The target was a flavodoxin family protein from Bacillota. Its site combined short helical stretches with loops, presenting aromatic and aliphatic side chains among amides, charged groups and exposed backbone. The binder was a helical minibinder of 91 residues. All structures and binding outcomes described here came from computational prediction, not from measurement.

Target sequence: MKVITILGSPKKKGKTAKALDLFEEKIVSKGGIVERIHVVDYEMNGCQGCYFCQTKEDKPNCVQNDDVLLILKKIVAADAVIYASPIYGFDFTAQIKPLLDRHLCLVTDFATPNMSSVIKGKRTLLLITCADNSDDNADLVQEIFYRNFAGVLKTNIVGKYIIPFSAAPDFEERAQENADKMVKALLHD

Starting binder: NEAIERWGESFEADSQESVARIVEQEKQKERERAAERAAHEAAGDGDDDEEWRARLARVATRPPIENFDMDEYERKLEKYVKKLMKAMEQQ

Predicted structure:
Amino acid sequence: MKVITILGSPKKKGKTAKALDLFEEKIVSKGGIVERIHVVDYEMNGCQGCYFCQTKEDKPNCVQNDDVLLILKKIVAADAVIYASPIYGFDFTAQIKPLLDRHLCLVTDFATPNMSSVIKGKRTLLLITCADNSDDNADLVQEIFYRNFAGVLKTNIVGKYIIPFSAAPDFEERAQENADKMVKALLHD
Amino acid sequence: NEAIERWGESFEADSQESVARIVEQEKQKERERAAERAAHEAAGDGDDDEEWRARLARVATRPPIENFDMDEYERKLEKYVKKLMKAMEQQ
């Protein structure tokens, strides 16, 4: 099983990265192959809303020549994809947002009754860390993820996982428990 | 209807303007990369910037932007916009 993890945090060794480390270790221990995409290592410009991608049958495709197409091709080839981000301003980080927006390159017949995507049915997971309580803090990104990844992209959202109080001393213990839940859900789907 | 047709014309014009702008930006980037590569080869620094080479390899996997077929894009855009207009008529 090939798993792509998308680390949307600007911090390579922060709490989100640690939570993702623990998940990845368990996947590897069960014979899975993991490739992490740390978004800050790549050149990703924002979507320009030009709809060039909707004129191409060979997907993903985009008129902008940066690293987004490479990453999207890895997503297409993967068995499952984890989107991981801390909460910045009740939202995903600015660093992952260009990639999320340019998932439109995977959509077929956008805004028509025949709308679908080349990742329809792909297993996707959301992993969120936040410094405070999850209530009224991580609720908006869960809805954003659902509307995009279930509604538009038609993926199989295996689960949405929120680890609150990321600065607390028991964070690693809770992150370990979360990793167990994510692996169990992924392997049973 | 006349409102949907005007919307479709505006949509096509906006898309065409954006794509033309992006194509010109990408042409400029390709010219800059070509100049950078020529300067790098002339300086003889080829072995000491593995990160620079990896970056170039990732970008160079695409067809040259100078070969961008604007007419094909415009024809395909018209087809897509007709699908959007038809969807709007059914609402």
């Amino acid at each position: 099983m090939k798993v792509i993890t998308i680390l949307g945090s600007p911090k390579k060794k922060g709490k989100t990265a640690k939570a993702l480390d623990l998940f990845e270790e368990k996947i590897v221990s069960k014979g899975g192959i993991v490739e992490r995409i740390h978004v800050v290592d790549y050149e990703m410009n924002g979507c320009q809303g030009c709809y060039f991608c909707q004129t191409k049958e060979d997907k993903p495709n985009c008129v902008q020549n940066d690293d987004v197409l490479l990453i999207l091709k890895k997503i297409v080839a993967a068995d499952a994809v984890i989107y991981a981000s801390p909460i910045y301003g009740f939202d995903f980080t600015a660093q992952i947002k260009p990639l999320l927006d340019r998932h439109l390159c995977l959509v077929t017949d956008f805004a028509t009754p025949n709308m679908s995507s080349v990742i329809k049915g792909k297993r996707t997971l959301l992993l969120i860390t936040c410094a405070d309580n999850s209530d009224d803090n991580a609720d908006l990104v869960q809805e954003i993820f659902y509307r995009n990844f279930a509604g538009v992209l038609k993926t199989n959202i295996v689960g949405k996982y929120i680890i609150p109080f990321s600065a607390a001393p028991d964070f690693e213990e809770r992150a370990q428990e979360n990793a167990d839940k994510m692996v169990k859900a992924l392997l049973h789907d | 209807n006349e409102a949907i047709e005007r919307w479709g014309e505006s949509f096509e014009a906006d898309s065409q303007e954006s794509v033309a702008r992006i194509v010109e930006q990408e042409k400029q980037k390709e010219r800059e990369r070509a100049a950078e590569r020529a300067a790098h080869e002339a300086a003889g620094d080829g072995d000491d910037d593995e990160e620079w080479r990896a970056r170039l390899a990732r970008v160079a996997t695409r067809p040259p932007i100078e070969n961008f077929d604007m007419d094909e894009y415009e024809r395909k855009l018209e087809k897509y916009v007709k699908k959007l207009m038809k969807a709007m008529e059914q609402q």

In the starting model, binder helix 1 ran along target Q48, C50, Y51 and V63 to N65. Helix 2 met target D67 and L70, and the loop after it reached target Q64, N65 and F52. Helix 3 lay across target Y51, F52, Q54 and T55 and extended to target D109, F110 and A111. Each mutant carried one substitution in the binder and was compared with the incumbent, the best design up to that point, beginning with the starting binder.

I22L left predicted binding about where it was. In helix 1, leucine sat against target Q48, C50, V63 and Q64, just as isoleucine had. Binder E26 and R62 gained contact with target V63, while binder R21 lost its hydrogen bond to target Q48. The patch apparently accepted either branching pattern in an aliphatic side chain of this size. The starting binder remained the incumbent.

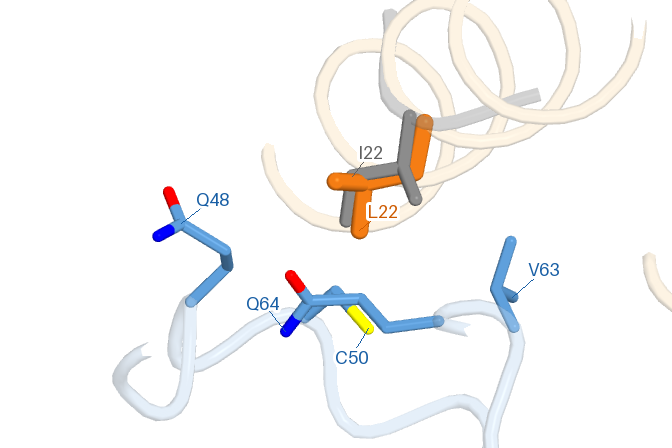
I22L beside target Q48, C50, V63 and Q64, with the old side chain in gray, the new one in orange and target residues in blue. Only one of the repeated predictions is pictured each time, with dashes for its possible hydrogen bonds; the text counts only contacts that most of the models share.

Putting R21E into the binder was expected to weaken binding. The helix 1 arginine had hydrogen-bonded to target Q48, whereas glutamate found no lasting partner, and binder I22 lost touch with target Q64. Since I22L had shed the same hydrogen bond at no evident cost, the charge reversal may have mattered more, at a site bearing several acidic residues. It was not kept.

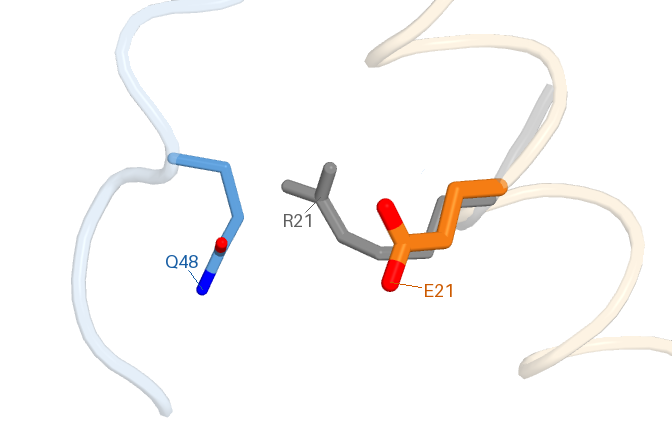
R21E with target Q48.

With E26D, the mutant was modelled to bind about as tightly as the incumbent. Glutamate had reached from helix 1 to target Q64 and N65, hydrogen-bonding to the N65 backbone. The shorter aspartate gave up Q64 but still touched and hydrogen-bonded to N65. Binder R62 added a salt bridge to target E43, and the binder P63 backbone bonded to target N65. These gains perhaps offset the lost reach, and the incumbent stood.

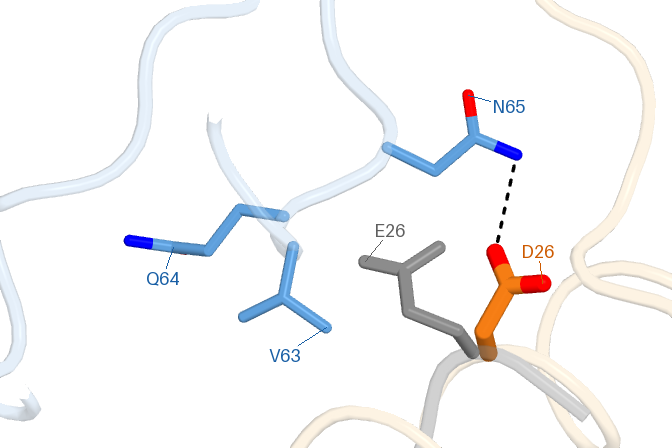
E26D with target V63, Q64 and N65.

I22F greatly impaired predicted binding. Phenylalanine still met target V63 and Q64 but lost isoleucine's contacts with target Q48 and C50. Binder R21 also let go of target Q48, and binder E26 of target Q64. A broad, rigid ring probably could not settle into the space that isoleucine and leucine had filled. The substitution was dropped.

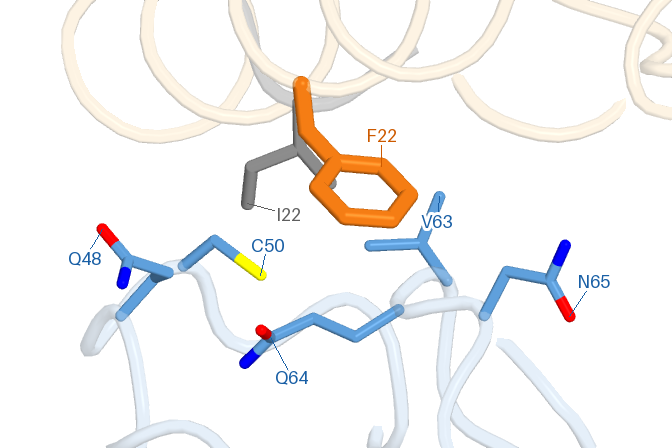
I22F with target Q48, C50, V63, Q64 and N65.

Adding K29V made computed binding weaker. Lysine, further along helix 1, had donated a hydrogen bond to the backbone of target N65. Valine, short and with no side-chain donor, made no consistent contact. A new salt bridge from binder R33 to target E43 evidently did not make up the difference, and lysine stayed.

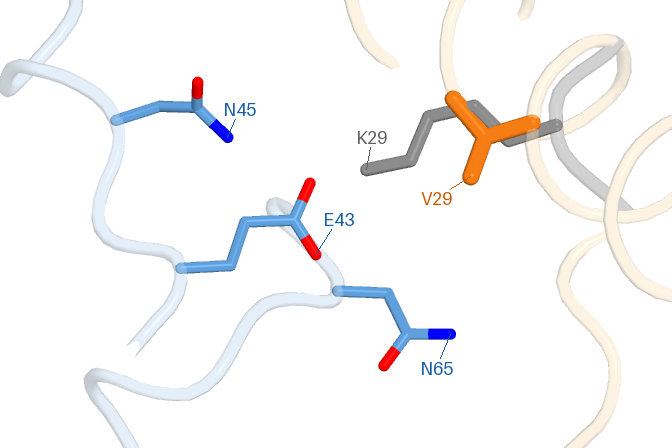
K29V with target E43, N45 and N65.

The V59T mutant was predicted to bind much like the incumbent. This helix 2 position only grazed target N65, whether it held valine or the similarly shaped but polar threonine. The bond from binder R21 to target Q48 disappeared, again without an apparent penalty. Position 59 seemed too peripheral for a hydroxyl to matter, and valine was retained.

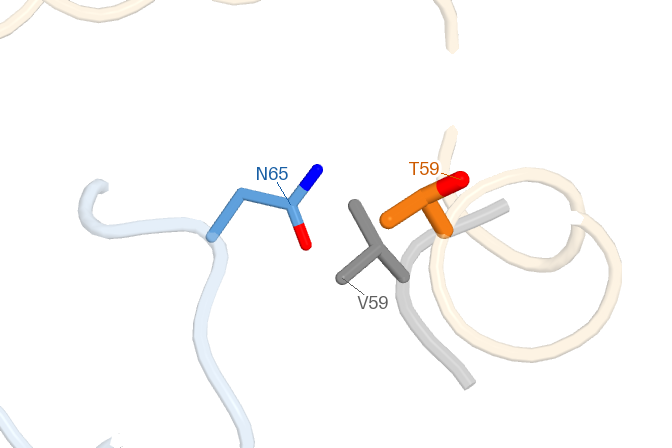
V59T with target N65.

Y80D sharply reduced predicted binding. In helix 3, tyrosine had rested against target Y51 and Q54 and hydrogen-bonded to the backbone of target F110. Aspartate touched and hydrogen-bonded to Y51 alone. Further along the helix, binder K83 lost its salt bridge to target D109, and binder L84 left target A111. New polar links from binder R58, R62 and P63 to target D41, E43 and N65, respectively, did not rescue the mutant. The tyrosine probably anchored this end of the helix, and it was kept.

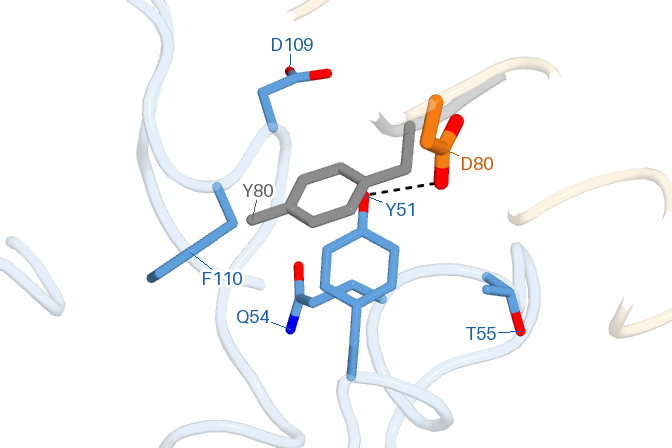
Y80D with target Y51, Q54, T55, D109 and F110.

Introducing F11M was expected to loosen binding. Both side chains lay against target Y51 from the early part of helix 1, so the contacts alone did not explain the result. A flat phenyl ring may have suited the target's tyrosine better than a flexible thioether chain. The incumbent was unchanged.

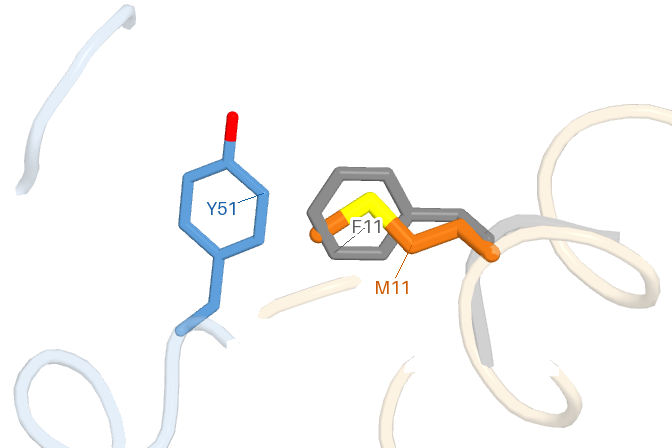
F11M with target Y51.

With Y80N, the design was computed to bind far more weakly than the incumbent. Asparagine hydrogen-bonded to the backbone of target Q54 but lost the tyrosine's packing against target Y51 and Q54 and its bond to target F110. Because this neutral residue also fared badly, aspartate's charge was unlikely to be the whole problem in Y80D. Both lacked tyrosine's ring and length, and Y80N was likewise discarded.

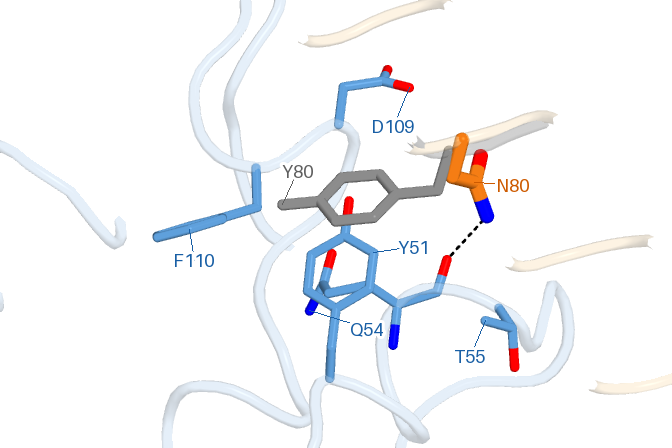
Y80N with target Y51, Q54, T55, D109 and F110.

I22Y caused a large fall in predicted binding. Like phenylalanine, tyrosine held target V63 and Q64 and lost target Q48 and C50. It formed a hydrogen bond to the backbone of target N65, while binder E26 lost its own bond there and its contact with target Q64. Binder S15 and Y73 gained interactions with target C50, but these were not enough. The two aromatic mutants together suggested a poor fit for rings at position 22, so isoleucine stayed.

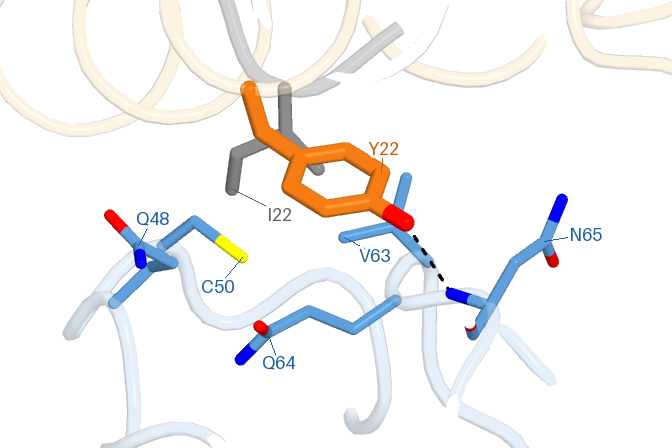
I22Y with target Q48, C50, V63, Q64 and N65.

Adding K29E weakened binding in the model. Glutamate could not replace lysine as a donor to the backbone of target N65, and it made no stable contact of its own. Valine and glutamate differed widely in chemistry yet both lost this bond, which pointed to the absence of lysine's long, positively charged donor as the shared cause. It was not carried forward.

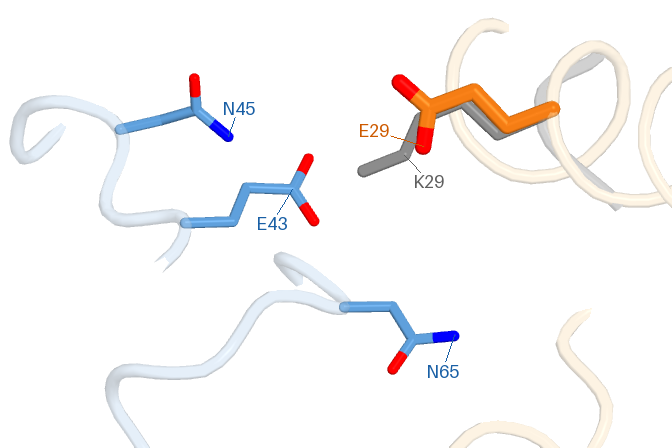
K29E with target E43, N45 and N65.

The R62Y mutant was predicted to bind more tightly than the incumbent. In the loop after helix 2, arginine had touched target N65 and hydrogen-bonded to the backbone of target Q64. Tyrosine lay along target N65 and D66 and hydrogen-bonded to target D67. The backbone of binder P63 gained a bond to target N65, while binder R21 lost its bond to target Q48. A ring with a polar tip plausibly suited this loop by covering its surface while still satisfying an acidic partner. R62Y became the incumbent.

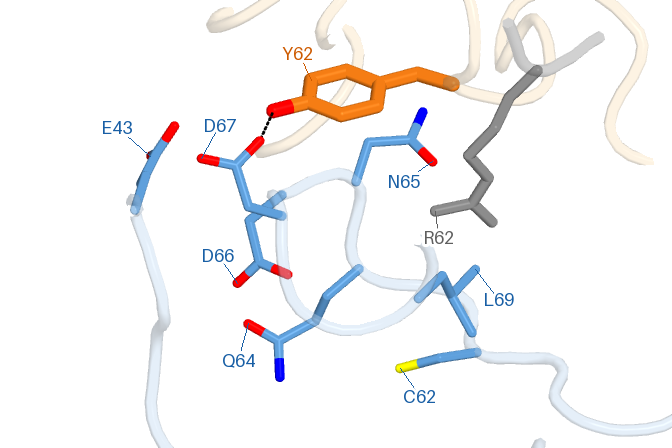
R62Y with target E43, C62, Q64, N65, D66, D67 and L69.

Y80H, made on the R62Y background, strongly impaired predicted binding. Histidine remained against target Q54 but neither met target Y51 nor bonded to the backbone of target F110. An aromatic ring as such was therefore not sufficient. All three replacements at this position had lost the F110 bond, suggesting that tyrosine's size and distant hydroxyl were needed to span the site. Histidine was rejected.

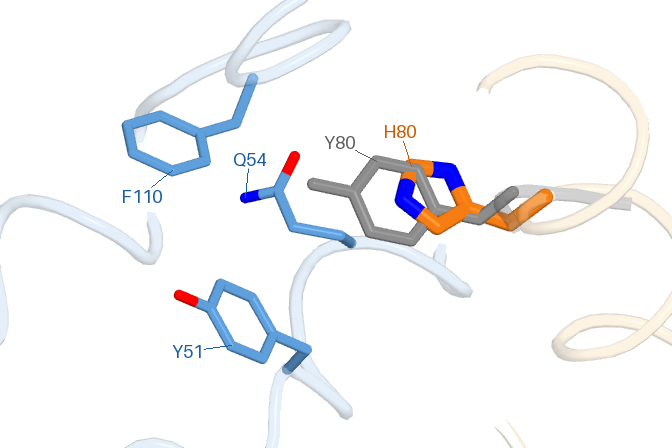
Y80H with target Y51, Q54 and F110.

Putting L84F into the incumbent made computed binding much weaker. Phenylalanine touched target A111 from helix 3, as leucine had, and binder A87 gained contact with target P113. However, binder Y80, one turn away, came off target Y51. The bulkier residue may have shifted the helix enough to unseat that tyrosine. Leucine was retained.

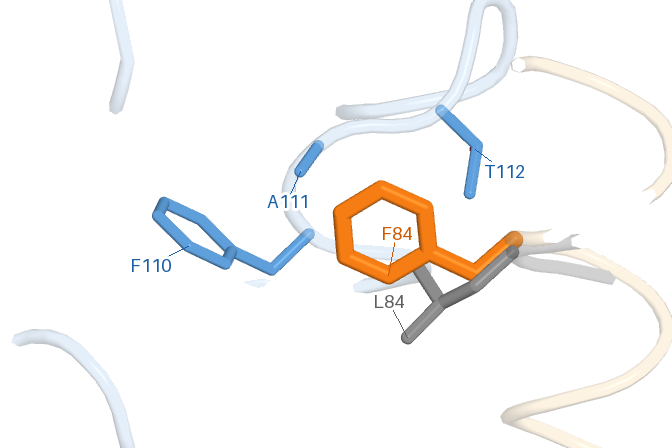
L84F with target F110, A111 and T112.

With Y73F, modelled binding was about equal to the incumbent's. Either ring sat against target F52 and T55 from helix 3. The tyrosine hydroxyl had made no hydrogen bond to the target in the incumbent, so the ring probably supplied the useful contact. The substitution was not adopted.

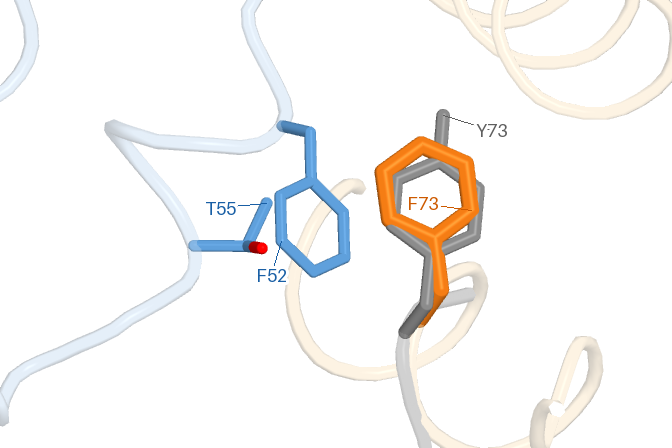
Y73F with target F52 and T55.

K76G improved predicted binding. Lysine in helix 3 had leaned against target T55, which glycine only brushed. The new contacts arose elsewhere: binder E72 formed a salt bridge with target K56, binder R33 formed one with target E43, and binder Q25 hydrogen-bonded to target Q48. Removing a long, positive side chain may have relieved crowding or freed E72 to pair with the target's lysine. That explanation was uncertain, particularly as glycine usually destabilizes helices. R62Y/K76G became the incumbent.

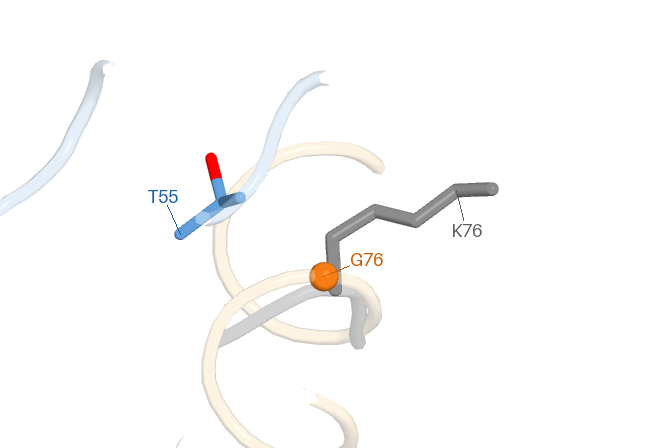
K76G with target T55.

Adding Y73F to R62Y/K76G was expected to make little difference to binding. Phenylalanine again preserved tyrosine's contacts with target F52 and T55. The hydroxyl thus appeared dispensable even with the neighboring lysine gone, and the incumbent stood.

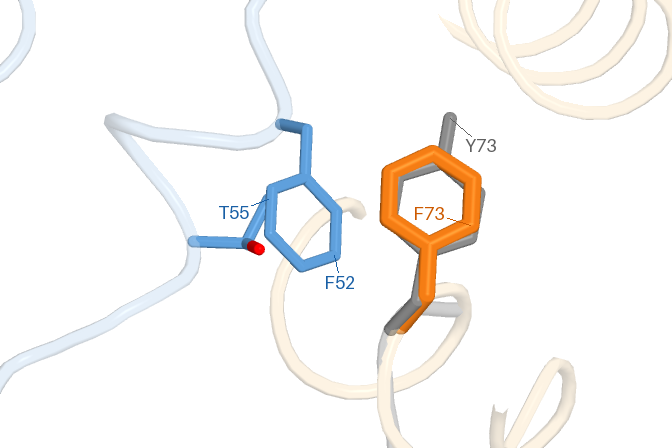
Y73F with target F52 and T55.

The P63K mutant was predicted to bind about as well as the incumbent. Proline in the binder loop had hydrogen-bonded to target N65 through its backbone. Lysine preserved that bond and added one to target N61. The extra bond may have been too exposed to contribute much, or offset by the loss of proline's rigidity. Proline stayed.

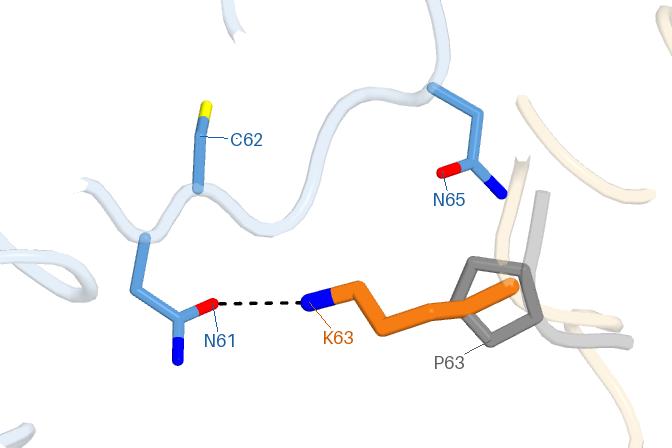
P63K with target N61, C62 and N65.

The best design overall was R62Y/K76G, which had a confidently modelled interface and was predicted to bind more tightly than the starting binder.

Final binder: NEAIERWGESFEADSQESVARIVEQEKQKERERAAERAAHEAAGDGDDDEEWRARLARVATYPPIENFDMDEYERGLEKYVKKLMKAMEQQ

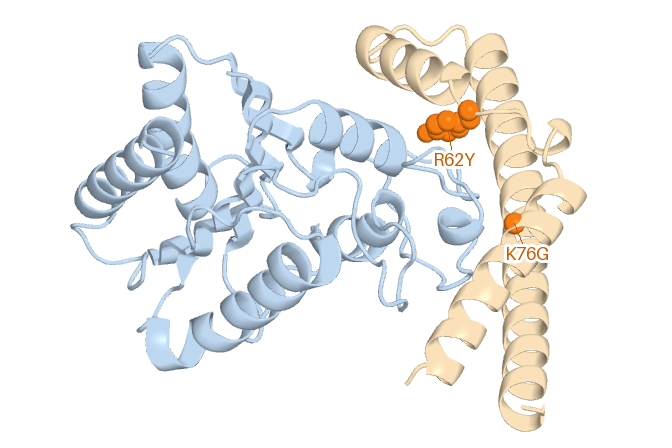
The whole final complex, with the target in pale blue, the binder in pale orange and the side chains that differ from the start as orange spheres.

Taken together, the predictions favored a close fit at a few binder positions. Position 80 called for tyrosine, spanning target Y51, Q54 and the F110 backbone, and position 22 for isoleucine or leucine against target Q48, C50 and V63. Phenylalanine was preferred to methionine at 11, beside target Y51, and leucine to phenylalanine at 84, beside target A111. Either tyrosine or phenylalanine served at 73, against target F52 and T55.

Along the target's polar loop, the models favored lysine at binder position 29 as a donor to the N65 backbone, and tyrosine at 62 to cover N65 and D66 and bond to D67. Glycine outperformed lysine at 76, next to target T55, although no other small residue was tried. Binder positions 26, 59 and 63 each tolerated the one alternative tested. The salt bridges from binder R58 and K83 to target D67 and D109 persisted in the final design, but those positions were never varied.

The changes to avoid, according to the predictions, were aromatic rings at binder position 22, smaller polar residues at 80, added bulk at 84, and replacing the basic residues with glutamate at 21 or with glutamate or valine at 29. New polar contacts elsewhere did not compensate when the fit at 22 or 80 was lost.